# Nanobody substitutions at the interface with ethylmalonyl-CoA decarboxylase

The target was ethylmalonyl-CoA decarboxylase from Bacillales.

Target sequence: MSSVLLERDYDGIVWFTINRPEKRNAINDEVMDALQDTIRLVEENDKVKVLVITGAGDQAFCSGGDLSEFHHLHTKEEAYRMLSKMGTILYSLLTLSKPTVALLNGMAVGGGCELATACDFRYAKQGIKAGFIQGTLGITTGWGGASMLFEKLPYAYALDLLLRAERVPIEKMVEYGWVHALLTEENRKEQCRKLLSPYLAQSVPVLRSYKQYAVKKWKTDEFRTKFFAEIEQCAVLWESEEHEEAVRTFLNRK

Starting nanobody sequence: QLQLVESGGGLVQAGGSLRLSCTASGSTYLMGWFRQGPGKEREFVAVINSNNGKLYYVDSVKGRFTISRDNAKNTLYLQMNSLKSEDTAVYYCAAAISLDPLEWEYWGKGTRVTVSS

Here is the predicted structure of the unmutated complex.
């Protein structure tokens, strides 16, 4: 089975499905490359109106990066190279000139929350949890998630989600404005399509114009520098004593 | 589903040596050995981080056990020297593939090591 399912809908939706449910939809190089190509396709194709990103199965949307496929991560510089590849892709997703949706089919944690935050909207299955849990491992958001979250939520809500570093009920994410709709378990693609129908009724130039007003402030050297400085800080923490101690604590957990 | 298959257990006299192997069906982030002795809780023994090669040992085995890995074969080894009766346990191979969350998601069925006095 392919690690990605890509579908183009007749009404202008592109569906990007991470198809690694046995690995909680962790992102490997194949998924990264496919996402980068899909973002380019969506940007360039005048018949595409909306990109929807989701996960296969019902357990996880995305559990972050699949570290089992990365080698030679001895130094901060090597970690930064690994992190900034996905960071660059999420920056492209953030600044895409068409609407984007993360359809949370299941739990989103760590890098999965960063991916979801890069989208304009988050529609979530009822009863799931989500969390920016990176702090429990002595590291921070590695794909630019904090820079994006501070742009999209009120300051105190964004900071609370980052500092608590725990999975929270999806209802809290609705209250904070991170999640914009709750879906039932059945026919989630159809529920998503119904929510998107007013946007799909608009022309691509209209959608592009409004999205471009929103993303202009993020296409600056100032924001770009902040975004990648955040990623570099995660790479610094990757080598830290605090991260090492968190790993040792994990090893001793019963 | 990632599968882990252990081998190399057996009966050995105190002071002797034994080598355990664990073959993974795919790549891992953290991979290592746990053990559960009679009437005891499972404990970590030795772990390797595939990203940076860092090794971790429980204090009771430092200097006696050596973990190593053949990346080409996705095979983990545990060389156990100067074995003691306290090392008698079922040894399990375990693996994690991500930090989000960091969990031992995959376990082998175990291989028995008995150290006789």

All structures and binding changes described here were computed predictions, not measurements.

## 1. S27H

S27H was predicted to weaken binding relative to the starting nanobody. Binder S27 had rested against S68 in a target loop, whereas the histidine mutant could not be placed reliably. The larger ring may have fitted poorly beside this loop.

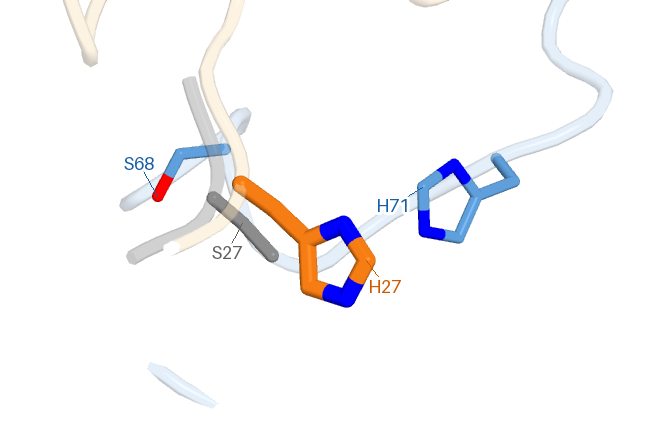
S27H is shown near target S68 and H71, with the old side chain in gray, the new one in orange and target residues in blue. The close-ups each come from a single predicted structure, whose polar contacts are dashed; the text follows the consensus of the predictions, so the two can differ.

## 2. S50G + N52T + D100N

S50G + N52T + D100N was computed to be unfavorable. In the starting binder, S50 had no steady contact, N52 met target H74, and D100 lay against target S63, V109 and G110 while hydrogen-bonding to the G111 backbone. The mutant gave no dependable binding geometry, and no single substitution could be blamed.

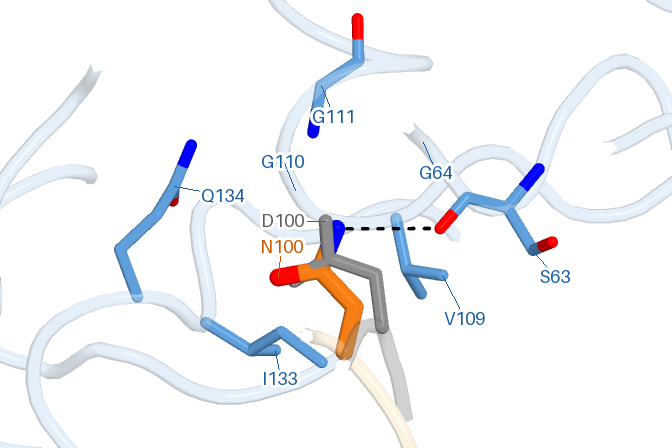
D100N is shown near target S63, V109, G110 and G111.

## 3. Y56F

Y56F was predicted to impair binding severely. Binder Y56 had lain along a target helix at E244, R248 and L251, hydrogen-bonding to E244. The mutant's placement was uncertain, but because phenylalanine lacks only the hydroxyl, loss of that bond was the likely cause.

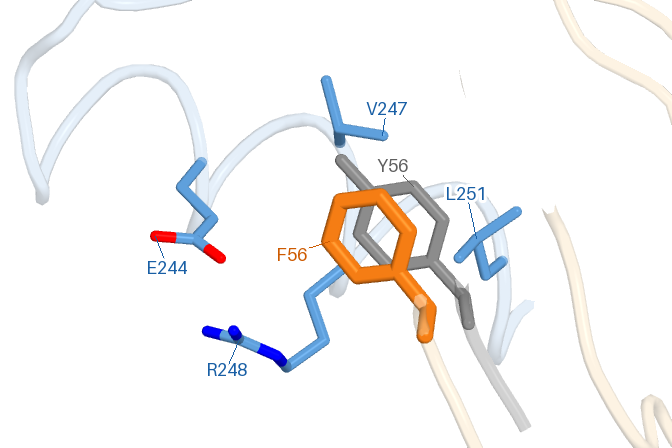
Y56F is shown beside target E244, V247, R248 and L251.

## 4. E103G

E103G was predicted to improve binding, and this mutant became the current lead. Binder E103 had only grazed target F250, and glycine likewise brushed F250 and R253. The larger changes lay nearby: binder A96 gained contact with target F250, binder L99 exchanged target L67 and W238 for V247 and F250, and binder D100 left target S63. Glycine's small size and flexibility may have let the loop settle against the helix's hydrophobic face.

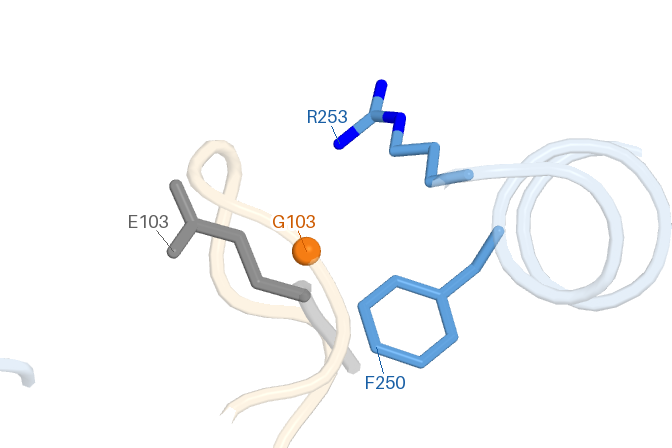
E103G is shown near target F250 and R253.

## 5. T28Q

Added to the current lead, T28Q was predicted to destabilize the complex. Threonine and glutamine both made only marginal contact with target S68, so the contacts did not explain the result.

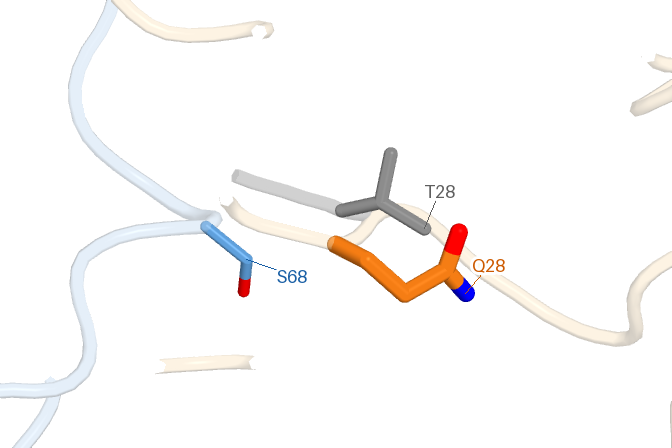
T28Q is shown beside target S68.

## 6. S50G + N52T

S50G + N52T left predicted binding essentially unchanged and was not retained. Binder T52 lay against target H74 as asparagine had, while G50 skimmed target F70 and H71. This hinted that D100N had contributed to the loss in mutant 2, although that mutant also lacked E103G.

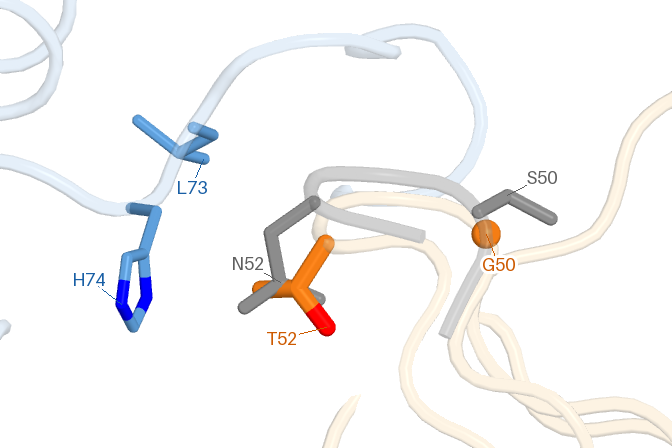
N52T and S50G are shown near target L73 and H74.

## 7. Y29H + V47I + L102V

Y29H + V47I + L102V was computed to be highly unfavorable. Binder Y29, V47 and L102 had contacted target L67, L251 and R24, respectively, and no trustworthy arrangement emerged for the mutant. The smaller, more polar histidine may have suited L67 less well, but its effect was not separable from the other changes in shape.

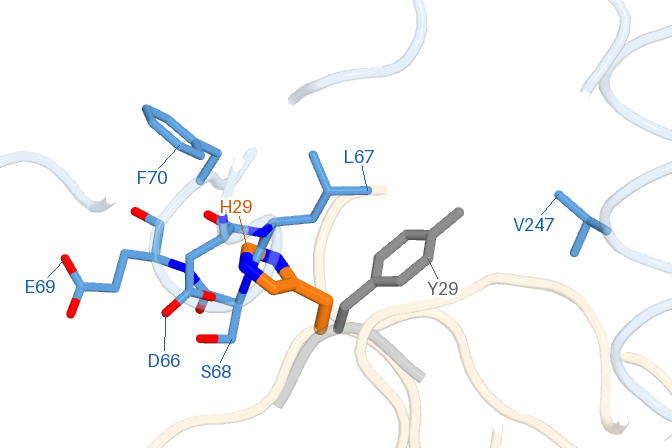
Y29H, overlaid on the current lead's pose, is shown near target D66, L67, S68 and F70.

## 8. N51V

N51V was predicted to weaken binding. Binder N51 had contacted target F70 and L73 and formed main-chain hydrogen bonds with H72 and L73. Valine touched target F70, H71 and L73 but lost those bonds, and binder L99 lost target V247. Branching close to the backbone may have disturbed the pairing with the target loop.

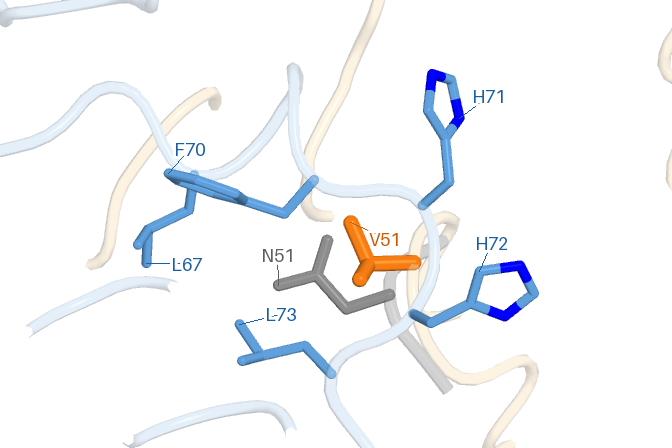
N51V is shown beside target L67, F70, H71, H72 and L73.

## 9. Y56F

Y56F, now in the E103G background, was again predicted to destabilize the complex greatly. The binder's ring still lay against target V247, R248 and L251, but both its hydrogen bond and its packing with E244 disappeared. A new contact between binder L102 and target M107 evidently did not compensate. This supported the inference that the hydroxyl anchored the ring to the target carboxylate.

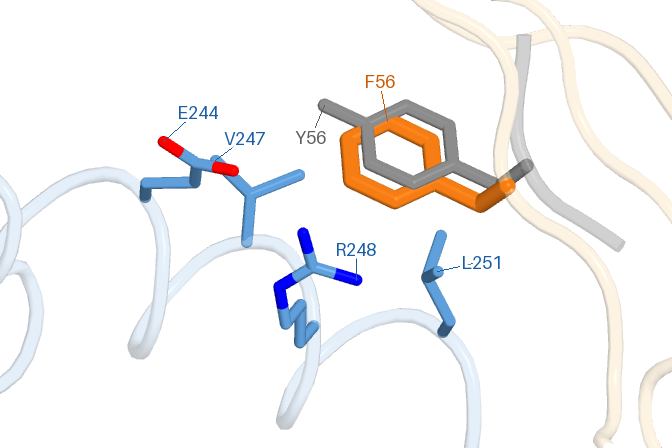
Y56F is shown with target E244, V247, R248 and L251.

## 10. Y56E

Y56E was predicted to weaken binding sharply, and the nanobody's position became uncertain. Glutamate removed the ring that had covered target V247, R248 and L251, and would probably have been repelled by target E244, to which tyrosine had donated a hydrogen bond.

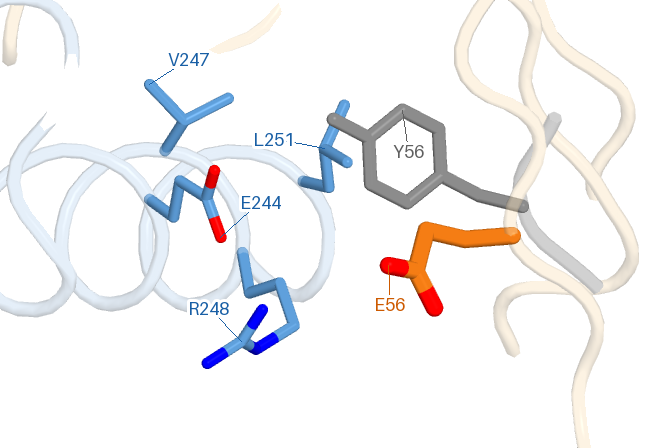
Y56E is shown near target E244, V247, R248 and L251.

## 11. D100N + L102E + E105D

D100N + L102E + E105D was predicted to strengthen binding and joined E103G in the current lead. All three binder positions had previously engaged target R24. N100 kept that contact without the salt bridge and gained a backbone-mediated hydrogen bond to target R253, while D105 preserved the bridge made by E105. E102 formed a new salt bridge with target R167. Binder W104 also gained a hydrogen bond to R253 as binder P101 lost one.

Spreading the acidic groups across separate arginines may have matched the target's charges better, although no substitution was isolated. D100N had now appeared in both an unfavorable and a favorable combination.

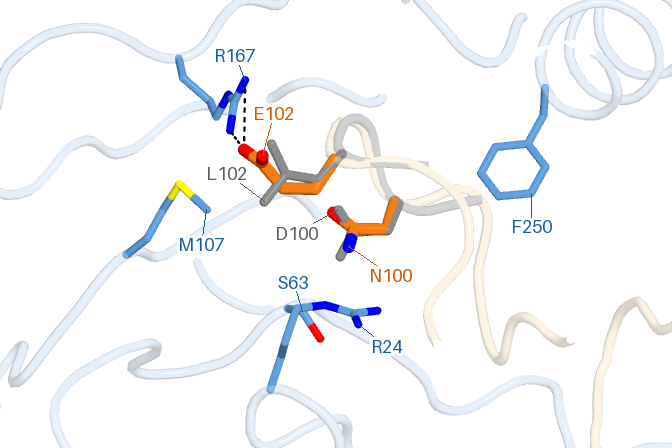
D100N and L102E are shown near target R24, S63, M107, R167 and F250.

## 12. S50G

S50G alone was computed to be neutral and was not carried forward. Both serine and glycine scarcely reached target F70 and H71, consistent with a peripheral role for this binder position.

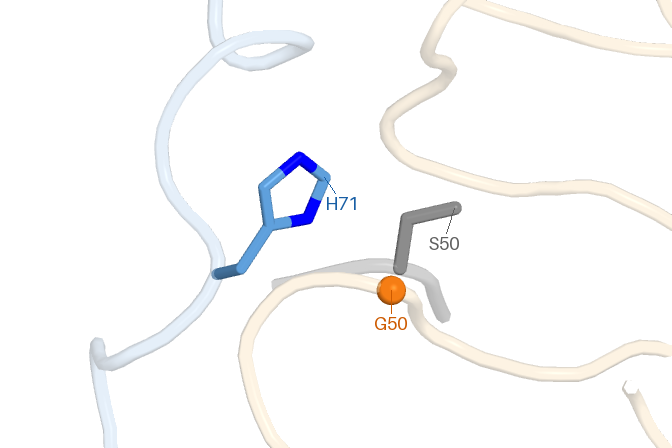
S50G is shown beside target H71.

## 13. I97P + G103E

I97P + G103E was predicted to impair binding greatly and yielded no reliable complex. Binder I97 had nestled against target K23, D66 and S68, its backbone hydrogen-bonded to that of L67. Proline, being rigid and lacking an amide hydrogen, could have broken this pairing. G103E also reversed an earlier favorable substitution, so both may have contributed.

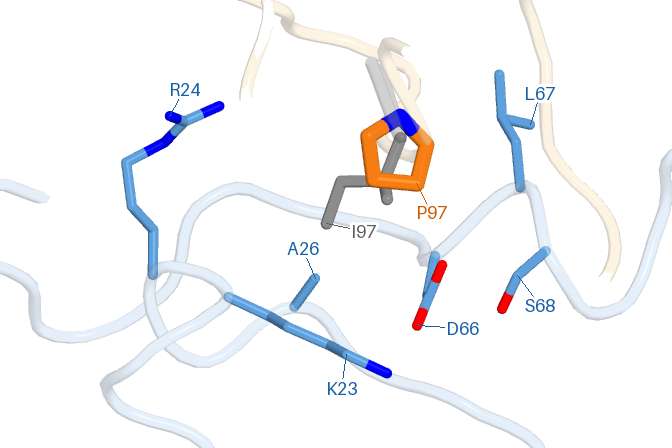
I97P is shown near target K23, D66, L67 and S68.

## 14. Y29L + G103I

For Y29L + G103I, the computed effect was strongly unfavorable, with no well-defined placement. Binder Y29 had leaned on target L67, and G103 had sat at the edge of target F250 and R253. Losing the aromatic ring or crowding the binder loop could each have been responsible. Both replacements of Y29 had accompanied large losses, but neither was made alone.

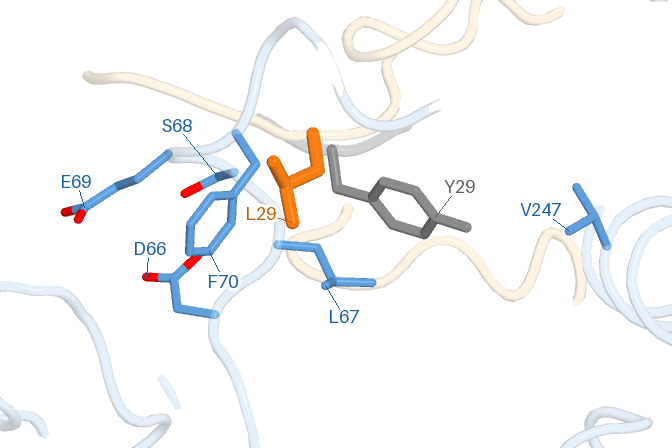
Y29L, overlaid on the current lead's pose, is shown near target D66, L67, S68 and F70.

## 15. N51L + P101Y + W104M

N51L + P101Y + W104M was predicted neither to strengthen nor to weaken binding, so the current lead stood. Unlike valine, binder L51 preserved the main-chain bonds to target H72 and L73. Binder Y101 traded proline's contacts with target I133 and R167 for R24, S63, M107 and V109, and its backbone bonded to R253. Binder M104 still touched target F250 but lost tryptophan's hydrogen bonds and its contacts with L251 and R253. Gains and losses may have cancelled.

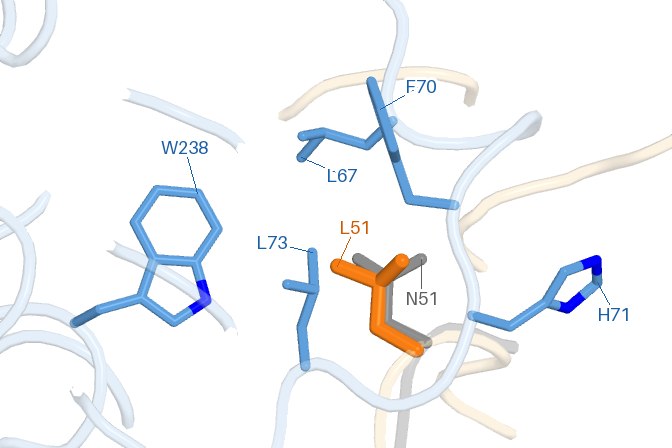
N51L is shown near target L67, F70, H71, L73 and W238.

## 16. A96V + P101G

A96V + P101G was predicted to stabilize the complex, and both substitutions were kept. Binder V96 maintained alanine's contact with target F250 using a larger hydrophobic group. Binder G101 gave up proline's packing against target I133 and R167 and formed a backbone hydrogen bond to R253. Binder N100 shifted from target R24 to I133 and the S63 backbone, while binder L30 and L99 lost target F250 and V247, respectively. Fuller packing, a more pliable loop or both could have explained the gain.

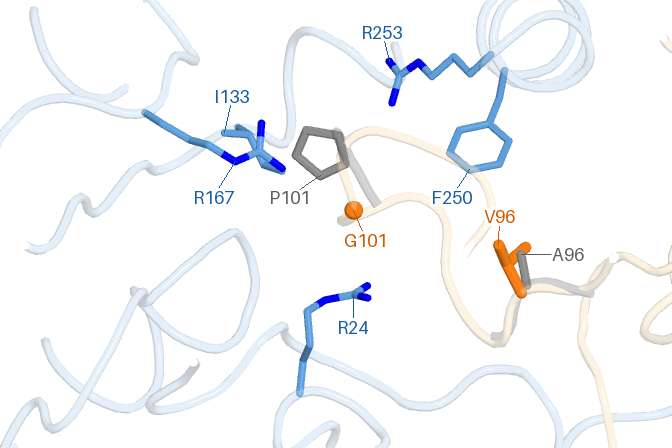
P101G and A96V are shown near target R24, I133, R167, F250 and R253.

## The resulting design and the target's preferences

The best design carried A96V + D100N + P101G + L102E + E103G + E105D and was predicted to bind far better than the starting nanobody, with a confidently modelled interface.

Final sequence: QLQLVESGGGLVQAGGSLRLSCTASGSTYLMGWFRQGPGKEREFVAVINSNNGKLYYVDSVKGRFTISRDNAKNTLYLQMNSLKSEDTAVYYCAAVISLNGEGWDYWGKGTRVTVSS

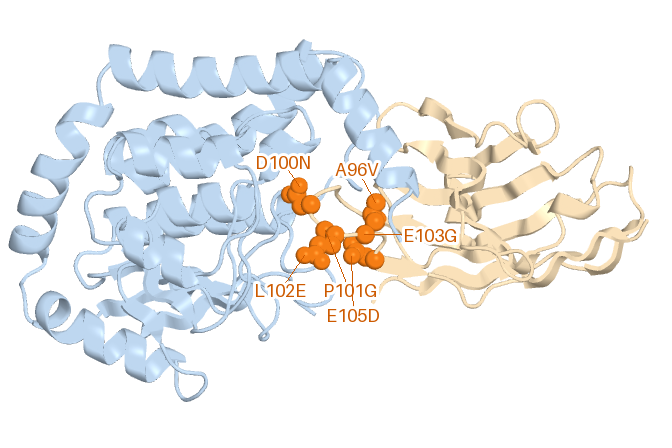
The final complex is shown with the target in pale blue, the binder in pale orange and side chains that differ from the start as orange spheres.

The predictions favored a binder that held both the target helix spanning E244 to L251 and the target loop spanning D66 to H74. On the helix, the clearest preference was for tyrosine at binder position 56, offering a ring for packing and a hydroxyl for E244. Hydrophobic binder residues V96, L99 and W104 surrounded target F250. The target loop was held through backbone pairing by binder I97 and N51, with Y29 against target L67. Leucine at position 51 was tolerated in combination.

All retained substitutions lay in the binder's CDR3 loop. There the predictions favored glycine at 103 and, within combinations, valine at 96, asparagine at 100, glycine at 101 and acidic residues at 102 and 105 facing target R167 and R24. They disfavored phenylalanine or glutamate at binder position 56, valine at 51, histidine at 27 and glutamine at 28. Proline at 97 and replacements of Y29 also appeared best avoided, though that evidence came only from combined substitutions.